User: The target is a bacterial cold-shock domain (CSD) protein: MAEKGKVKWFSNVKGFGFLRKEGEEKDIFVHYSVIQGEGYKRLNPDEEVEFEIVQGEKGPLAQNVVRHKKPKEEGAAEAASDAKKEGKKKEAPAKK

The starting design is a 94-residue minibinder: SEQEIEDERIIRLFIRELRRELREDVQRYLKHLTIESLKIIVAHFPELFAEKYRDQLSERLFRRLVRRLKKEAKKVLPELIEENREQLEKNANQ

Here is the predicted structure of the unmutated complex.
Amino acid sequence: MAEKGKVKWFSNVKGFGFLRKEGEEKDIFVHYSVIQGEGYKRLNPDEEVEFEIVQGEKGPLAQNVVRHKKPKEEGAAEAASDAKKEGKKKEAPAKK
Amino acid sequence: SEQEIEDERIIRLFIRELRRELREDVQRYLKHLTIESLKIIVAHFPELFAEKYRDQLSERLFRRLVRRLKKEAKKVLPELIEENREQLEKNANQ
Repeated sequence: MAEKGKVKWFSNVKGFGFLRKEGEEKDIFVHYSVIQGEGYKRLNPDEEVEFEIVQGEKGPLAQNVVRHKKPKEEGAAEAASDAKKEGKKKEAPAKK
Repeated sequence: SEQEIEDERIIRLFIRELRRELREDVQRYLKHLTIESLKIIVAHFPELFAEKYRDQLSERLFRRLVRRLKKEAKKVLPELIEENREQLEKNANQ
């Protein structure tokens, strides 16, 4: 089941960081390889994300991390100077 | 066997590199870390570190490497905590 939360911090150089599930103060480890989408394997602080939590022997691990609310950095953003017009009506789509 | 001797040599090289890299990462991101998050990082670090080399290692050697790196990371954890204890505890009280 997908959970909602925010990025606490993420290092693009090392490819890992931590998320926080909404309403919890526990940090959840995230590795770049589980970030969905093409092009950008990075996360910004405080960015809203959806992810699954897998309970492993090392504690909770994030999987299938999706940037839910801000697709401006996803592949559809070409030349059309879309850097300024965020908030397309299509938000929070169901993802498989 | 000669294979086991070579495997052990390779594993020891990676152990040295893991210890160096882990220490560097802790220093680089220290202001974001608590003892709790450091434990989580150390728990995942061996597999993430070894994964960078998966294509260069046989499956047997990869599995042995991960097991050995996990053992070494557990030894390094108290060292990292002691070296950075005041900052880690300060970060937790923020």

Where do they meet?

Model: Every structure and binding effect described here is a computed prediction, not a measurement. Two binder helices cover the target's exposed aromatic strand residues, Trp9, Phe16, Phe18, Phe29 and His31. In the flanking loops, target Lys14 pairs with binder Glu21 and Asp25, and target Lys58 with binder Glu47.

User: Is the mutant with tyrosine 29 to serine and glutamate 47 to tyrosine a worse binder than the start?

Model: Yes, it is predicted to be far worse. Binder Tyr29 lies against target Trp9, Ser11 and Lys14 and hydrogen-bonds to Ser11. The mutant gives up both that ring and the Glu47 salt bridge, and has no reliable pose. Either loss could be responsible.

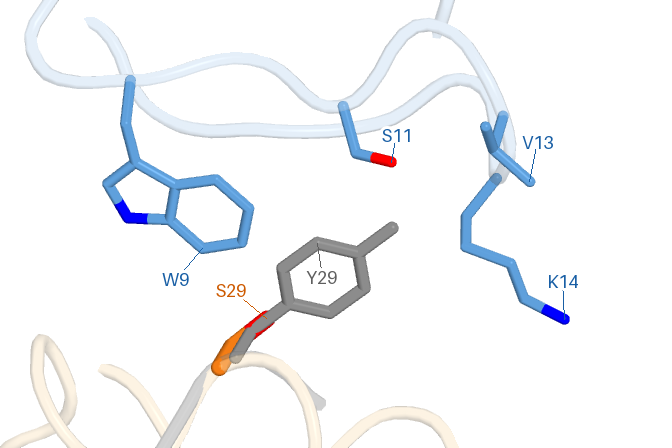
Tyrosine 29 to serine, overlaid on the starting pose, with the old side chain gray, the new one orange, and target Trp9, Ser11 and Lys14 blue. Each close-up shows one of several predicted models, with close polar atoms joined by dashes; only those that persist from model to model count as bonds in the text.

User: What happens to affinity with aspartate 25 to asparagine and leucine 48 to serine?

Model: Predicted affinity falls sharply, and the binder's placement becomes uncertain. Asparagine lacks the charge that pairs with target Lys14, and serine is probably too small to replace leucine against target His31.

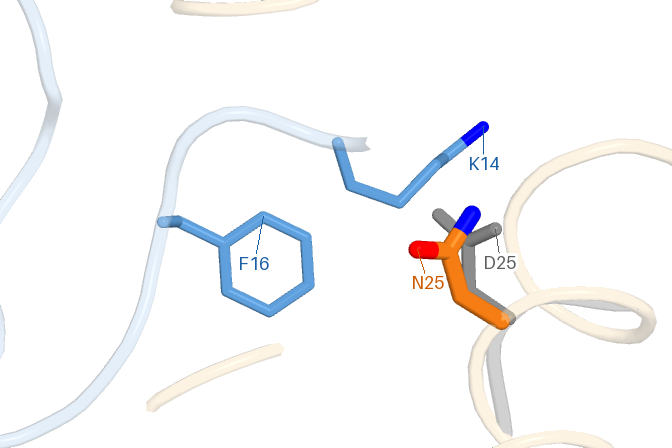
Aspartate 25 to asparagine, overlaid on the starting pose near target Lys14 and Phe16.

User: Does tyrosine 29 to arginine push affinity up or down?

Model: Far down, in the prediction, with no convincing pose. This lone substitution shows that Tyr29 matters. Arginine plausibly fits target Trp9 less well and brings a positive charge near target Lys14.

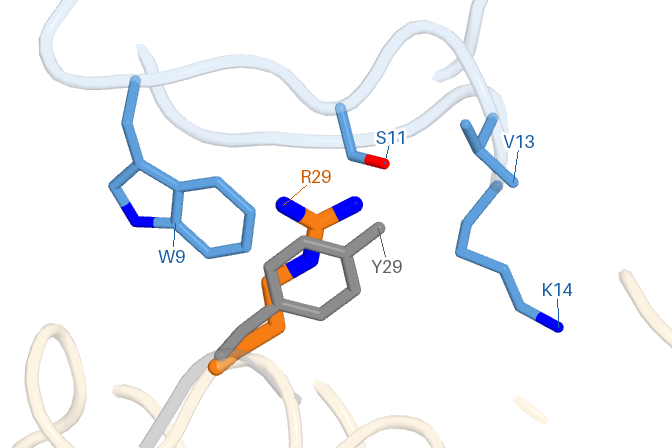
Tyrosine 29 to arginine, overlaid on the starting pose beside target Trp9, Ser11 and Lys14.

User: Is binding worse if tyrosine 29 to arginine comes with histidine 44 to phenylalanine and lysine 52 to aspartate?

Model: Yes, predicted binding is far worse than the start's. Binder His44 originally touches target Phe29, Lys58 and Leu61, while Lys52 has no steady partner. The new contacts are uncertain, but Arg29 alone could account for the drop.

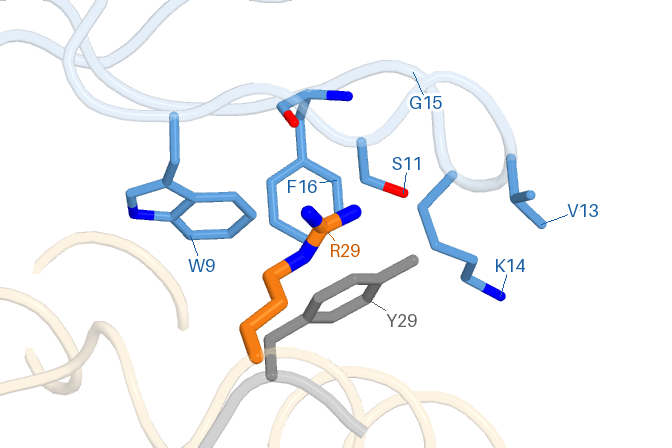
Tyrosine 29 to arginine, overlaid on the starting pose among target Trp9, Ser11, Lys14 and Phe16.

User: How does affinity respond to histidine 44 to isoleucine and leucine 48 to glutamine?

Model: Computed affinity drops steeply. No dependable pose emerges, but removing a ring beside target Phe29 and placing a polar amide by target His31 may both loosen the second helix's packing.

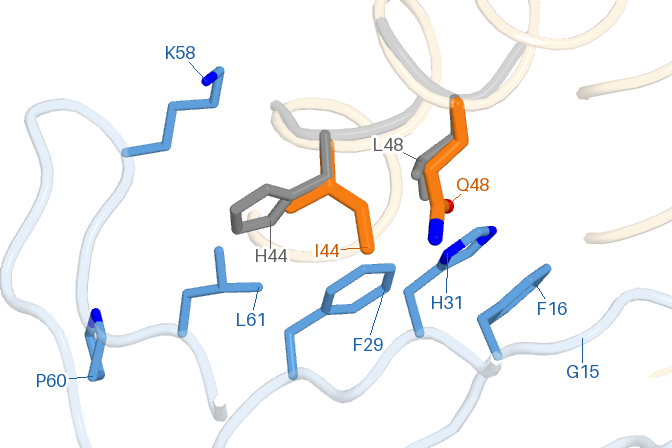
Histidine 44 to isoleucine and leucine 48 to glutamine, overlaid on the starting pose near target Phe29, His31 and Lys58.

User: Which way does isoleucine 41 to methionine move affinity?

Model: Up, by prediction. Binder Ile41 touches target Phe16 and Phe18, and methionine keeps both while reaching Trp9 too. Its longer, flexible chain seems to suit the space among these rings. This mutant becomes the current lead.

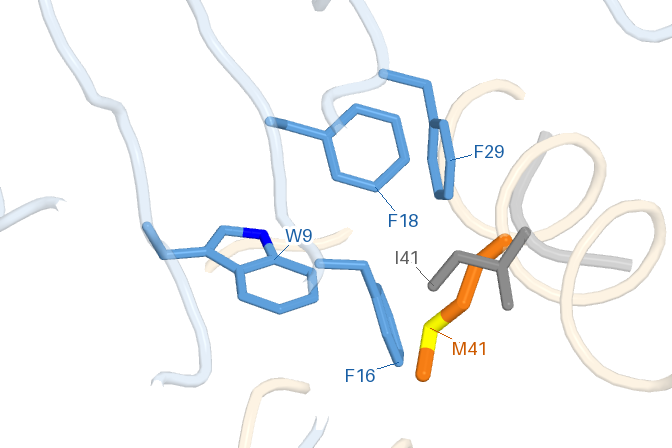
Isoleucine 41 to methionine, with target Trp9, Phe16 and Phe18.

User: Is tyrosine 29 to threonine with leucine 48 to glutamine worse than the current lead?

Model: Yes, far worse in predicted binding, with no trustworthy pose. In the lead, Tyr29 covers target Trp9 and Ser11, and Leu48 meets target Phe16. Small threonine and polar glutamine probably cover those rings poorly.

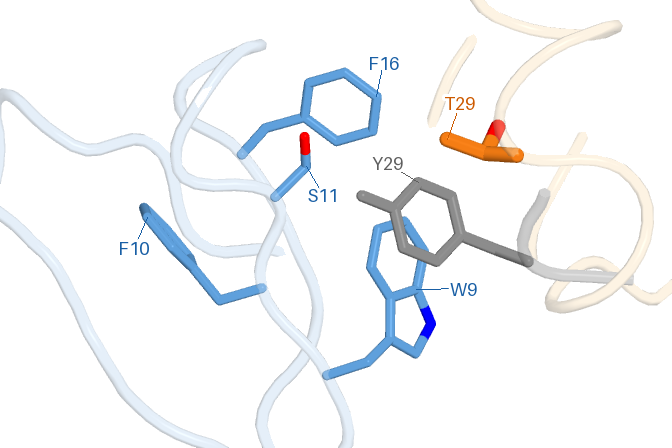
Tyrosine 29 to threonine, with target Trp9, Ser11 and Phe16.

User: What do aspartate 25 to serine and histidine 32 to arginine do to affinity?

Model: Predicted affinity holds steady, so the lead stays. Serine loses the salt bridge to target Lys14. Arginine lies against target Trp9 as histidine does, with a backbone hydrogen bond moving from target Lys8 to Trp9. The bridge may be dispensable, unless arginine compensates.

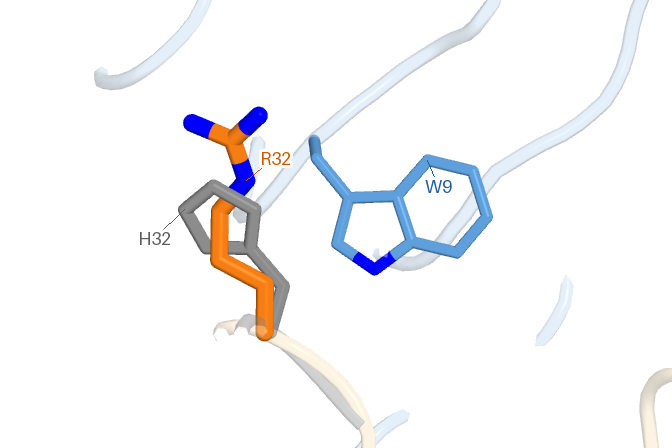
Histidine 32 to arginine beside target Trp9, with the earlier binder overlaid on the new pose.

User: Do leucine 13 to glutamate and phenylalanine 45 to tyrosine send affinity up or down?

Model: Up, as modelled, and both join the current lead. Binder position 13 has no steady contact before or after, and either ring at 45 rests on target Phe16. These contacts leave the gain unexplained.

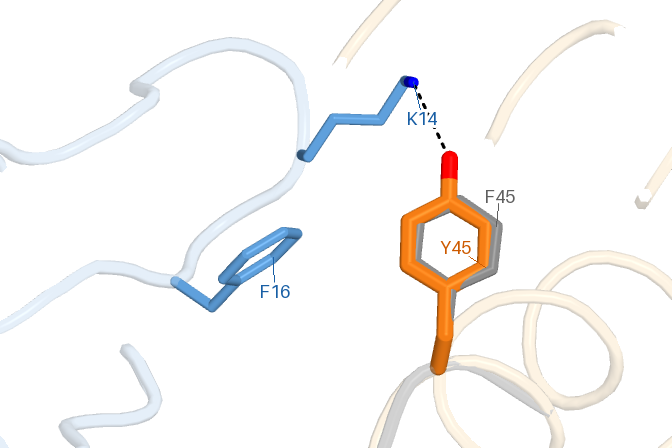
Phenylalanine 45 to tyrosine near target Lys14 and Phe16, with the earlier binder overlaid on the new pose.

User: Is binding weaker with leucine 48 to tyrosine and glutamate 51 to aspartate?

Model: Yes, it is predicted to be much weaker. Binder Leu48 sits among target Phe16, Phe29 and His31. Tyrosine leaves the last two and hydrogen-bonds to the target's Lys14 backbone as the pose shifts. Binder position 51 has no steady contact either way, so tyrosine's bulk is the likelier cause.

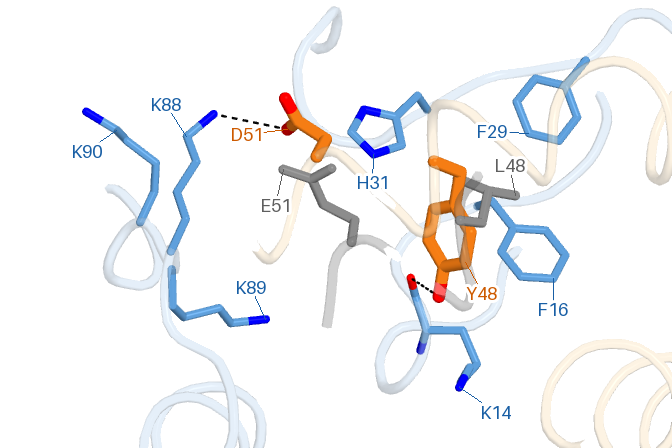
Leucine 48 to tyrosine and glutamate 51 to aspartate, with target Lys14, Phe16, Phe29 and His31.

User: What happens with aspartate 25 to glutamate, histidine 32 to tyrosine and leucine 48 to isoleucine?

Model: Computed affinity rises, and all three enter the current lead. In a shifted pose, Glu25 touches target Lys14 without the former salt bridge, Tyr32 adds packing against target Lys8, and Ile48 keeps target Phe16 and His31 but loses Phe29. No single substitution can take the credit.

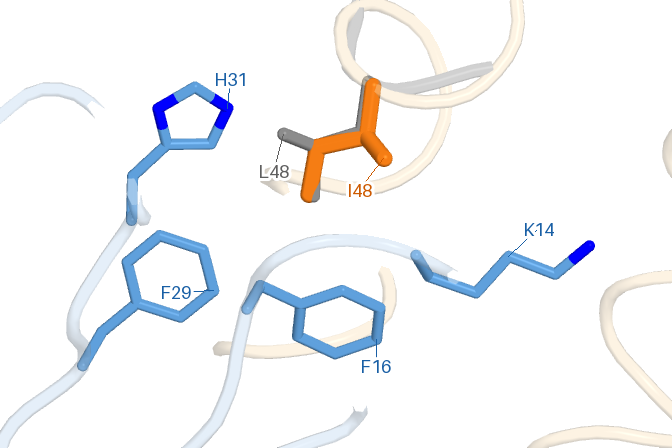
Leucine 48 to isoleucine among target Phe16, Phe29 and His31, with the earlier binder overlaid on the new pose.

User: Does reverting tyrosine 32 to histidine raise or lower affinity?

Model: Neither, the prediction suggests. The pose shifts and packing against target Lys8 goes, but the backbone hydrogen bond to it and the contact with target Trp9 remain. Tyr32 stays in the lead, though it probably adds little alone.

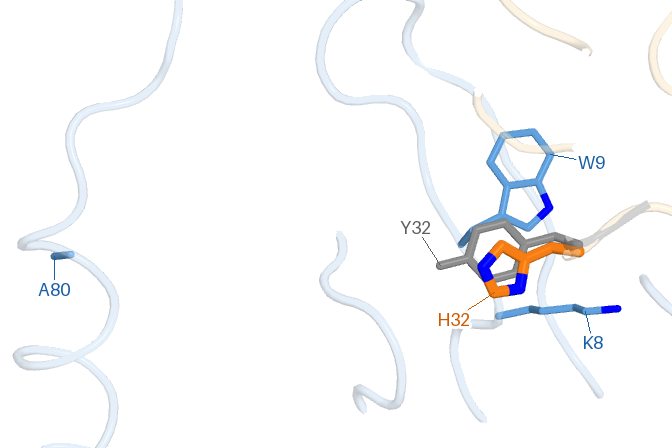
Tyrosine 32 to histidine, with target Lys8 and Trp9.

User: Is glutamate 25 to aspartate with lysine 52 to aspartate worse than the current lead?

Model: No, it is predicted to bind better and becomes the current lead. Asp25 regains its salt bridge to target Lys14. Binder Lys52 sits near that same positive charge, whereas Asp52 pairs with target Lys84, plausibly trading repulsion for attraction. The pose also shifts, bringing binder Glu13 and Phe14 against Pro93 in the target's tail.

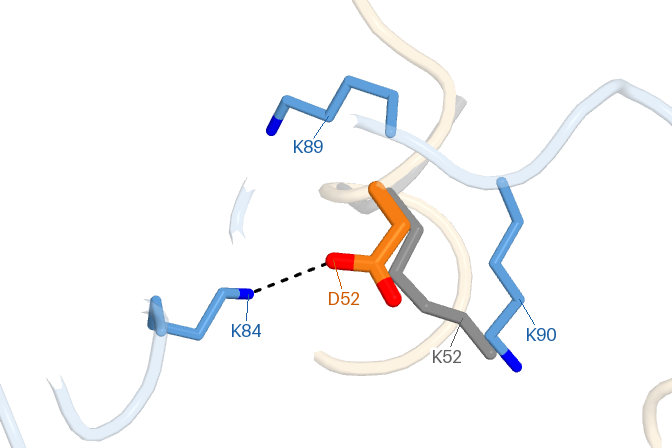
Lysine 52 to aspartate near target Lys84, Lys89 and Lys90, with the earlier binder overlaid on the new pose.

User: What becomes of affinity with phenylalanine 14 to leucine, tyrosine 29 to histidine and tyrosine 32 to histidine?

Model: It is expected to stay level, leaving the lead unchanged. Binder Leu14 keeps target Pro93 but loses Ala92, and both histidines still touch target Trp9. His29 loses target Ser11, yet unlike serine, arginine or threonine it retains an aromatic ring, which may be what that position needs.

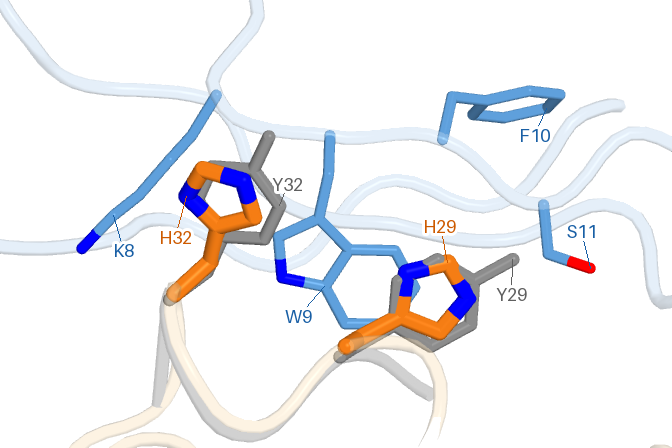
Tyrosines 29 and 32 to histidine, with target Lys8, Trp9 and Ser11.

User: Up or down for aspartate 52 to leucine, tyrosine 53 to phenylalanine and aspartate 55 to serine?

Model: Neither, by prediction, so none is kept. As the pose shifts, Leu52 swaps the bridge to target Lys84 for packing against Lys14, and Phe53 loses the target's tail from Lys90 to Pro93. Binder position 55 remains without a steady partner. The tail contacts appear replaceable.

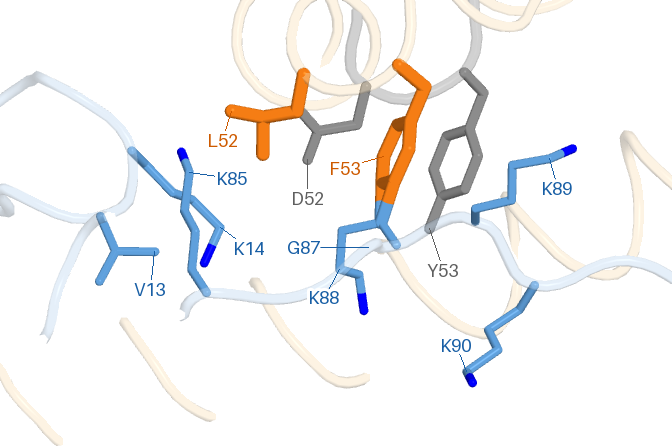
Tyrosine 53 to phenylalanine and aspartate 52 to leucine, with target Lys14, Lys85 and Lys90.

User: Does binding suffer with isoleucine 48 to phenylalanine and aspartate 55 to leucine?

Model: Yes, modelled binding is far worse. Binder Phe48 keeps target Phe29 and His31 but loses Lys14 and Phe16, while Leu55 only grazes target Lys89. As with tyrosine, a large ring at 48 seems to fit badly.

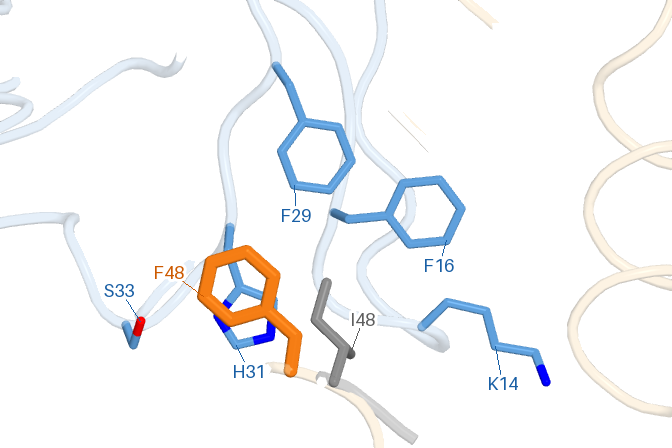
Isoleucine 48 to phenylalanine, with target Lys14, Phe16, Phe29 and His31.

User: What does isoleucine 40 to leucine do to affinity?

Model: Predicted affinity falls. Isoleucine spans target Phe18 and Phe29, while leucine touches Phe18 and Gly59. The two side chains are the same size, so branching close to the backbone probably helps isoleucine meet both rings.

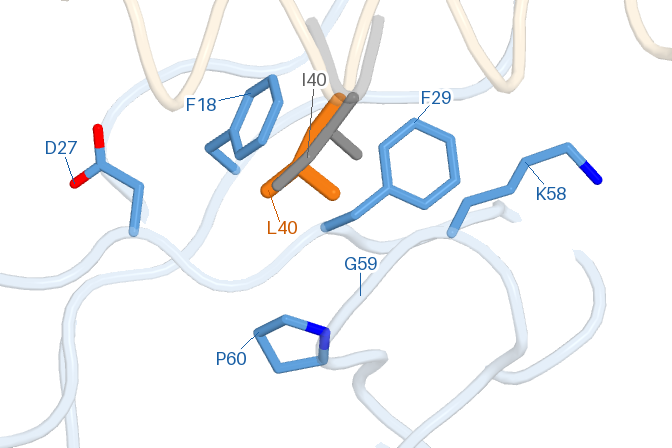
Isoleucine 40 to leucine, with target Phe18, Phe29 and Gly59.

User: Which direction does affinity take with glutamate 6 to proline and phenylalanine 14 to leucine?

Model: Neither, as computed, and the lead stands. Pro6 loses a glancing contact with target Lys95, and Leu14 again keeps only target Pro93. Proline disrupts helices, but may be tolerated this near the binder's end.

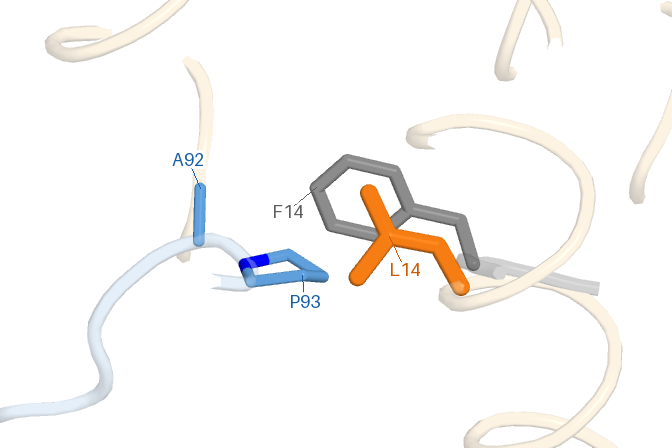
Phenylalanine 14 to leucine, with target Ala92 and Pro93.

User: Is aspartate 25 to tyrosine with glutamine 56 to arginine a worse binder?

Model: Yes, it is predicted to be worse. Tyr25 touches target Lys14 and Phe16 and hydrogen-bonds to Ser11, but forfeits the salt bridge. Arg56 keeps a hydrogen bond to the target backbone at Lys90 and loses the one at Ala92. Both make the binder more positive, which may suit this lysine-rich target poorly.

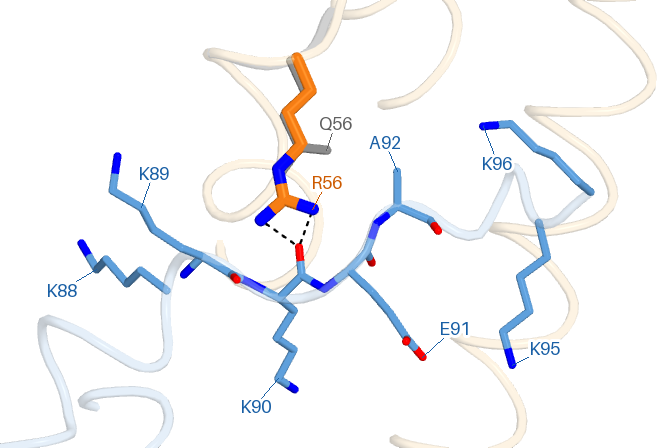
Glutamine 56 to arginine, with target Lys89, Lys90 and Ala92.

User: Which design is best overall, and what does this target want?

Model: The best is the current lead, predicted to bind far better than the start. It carries Glu13, Tyr32, Met41, Tyr45, Ile48 and Asp52: SEQEIEDERIIREFIRELRRELREDVQRYLKYLTIESLKIMVAHYPEIFAEDYRDQLSERLFRRLVRRLKKEAKKVLPELIEENREQLEKNANQ

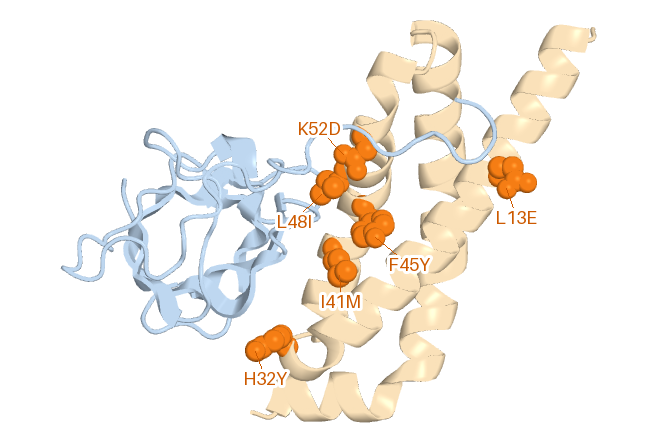
The final complex, with the target pale blue, the binder pale orange and side chains that differ from the start as orange spheres.

The predictions favor closely fitted cover for the target's aromatic face. That means a ring at binder position 29 against target Trp9, methionine at 41 across target Trp9, Phe16 and Phe18, and isoleucine at 40 on target Phe18 and Phe29. Binder His44, Tyr45 and a branched aliphatic residue at 48 complete the patch, though none is tested alone. Around it, the best design places acidic residues at 21, 25, 47 and 52, facing target lysines. Binder position 32 and the contacts with the target's tail are more forgiving.

The predictions disfavor arginine at 29 and leucine at 40. Less certainly, since the evidence comes from combined substitutions, they also disfavor small polar residues at 29, polar or aromatic residues at 48, and added positive charge near the target's lysines.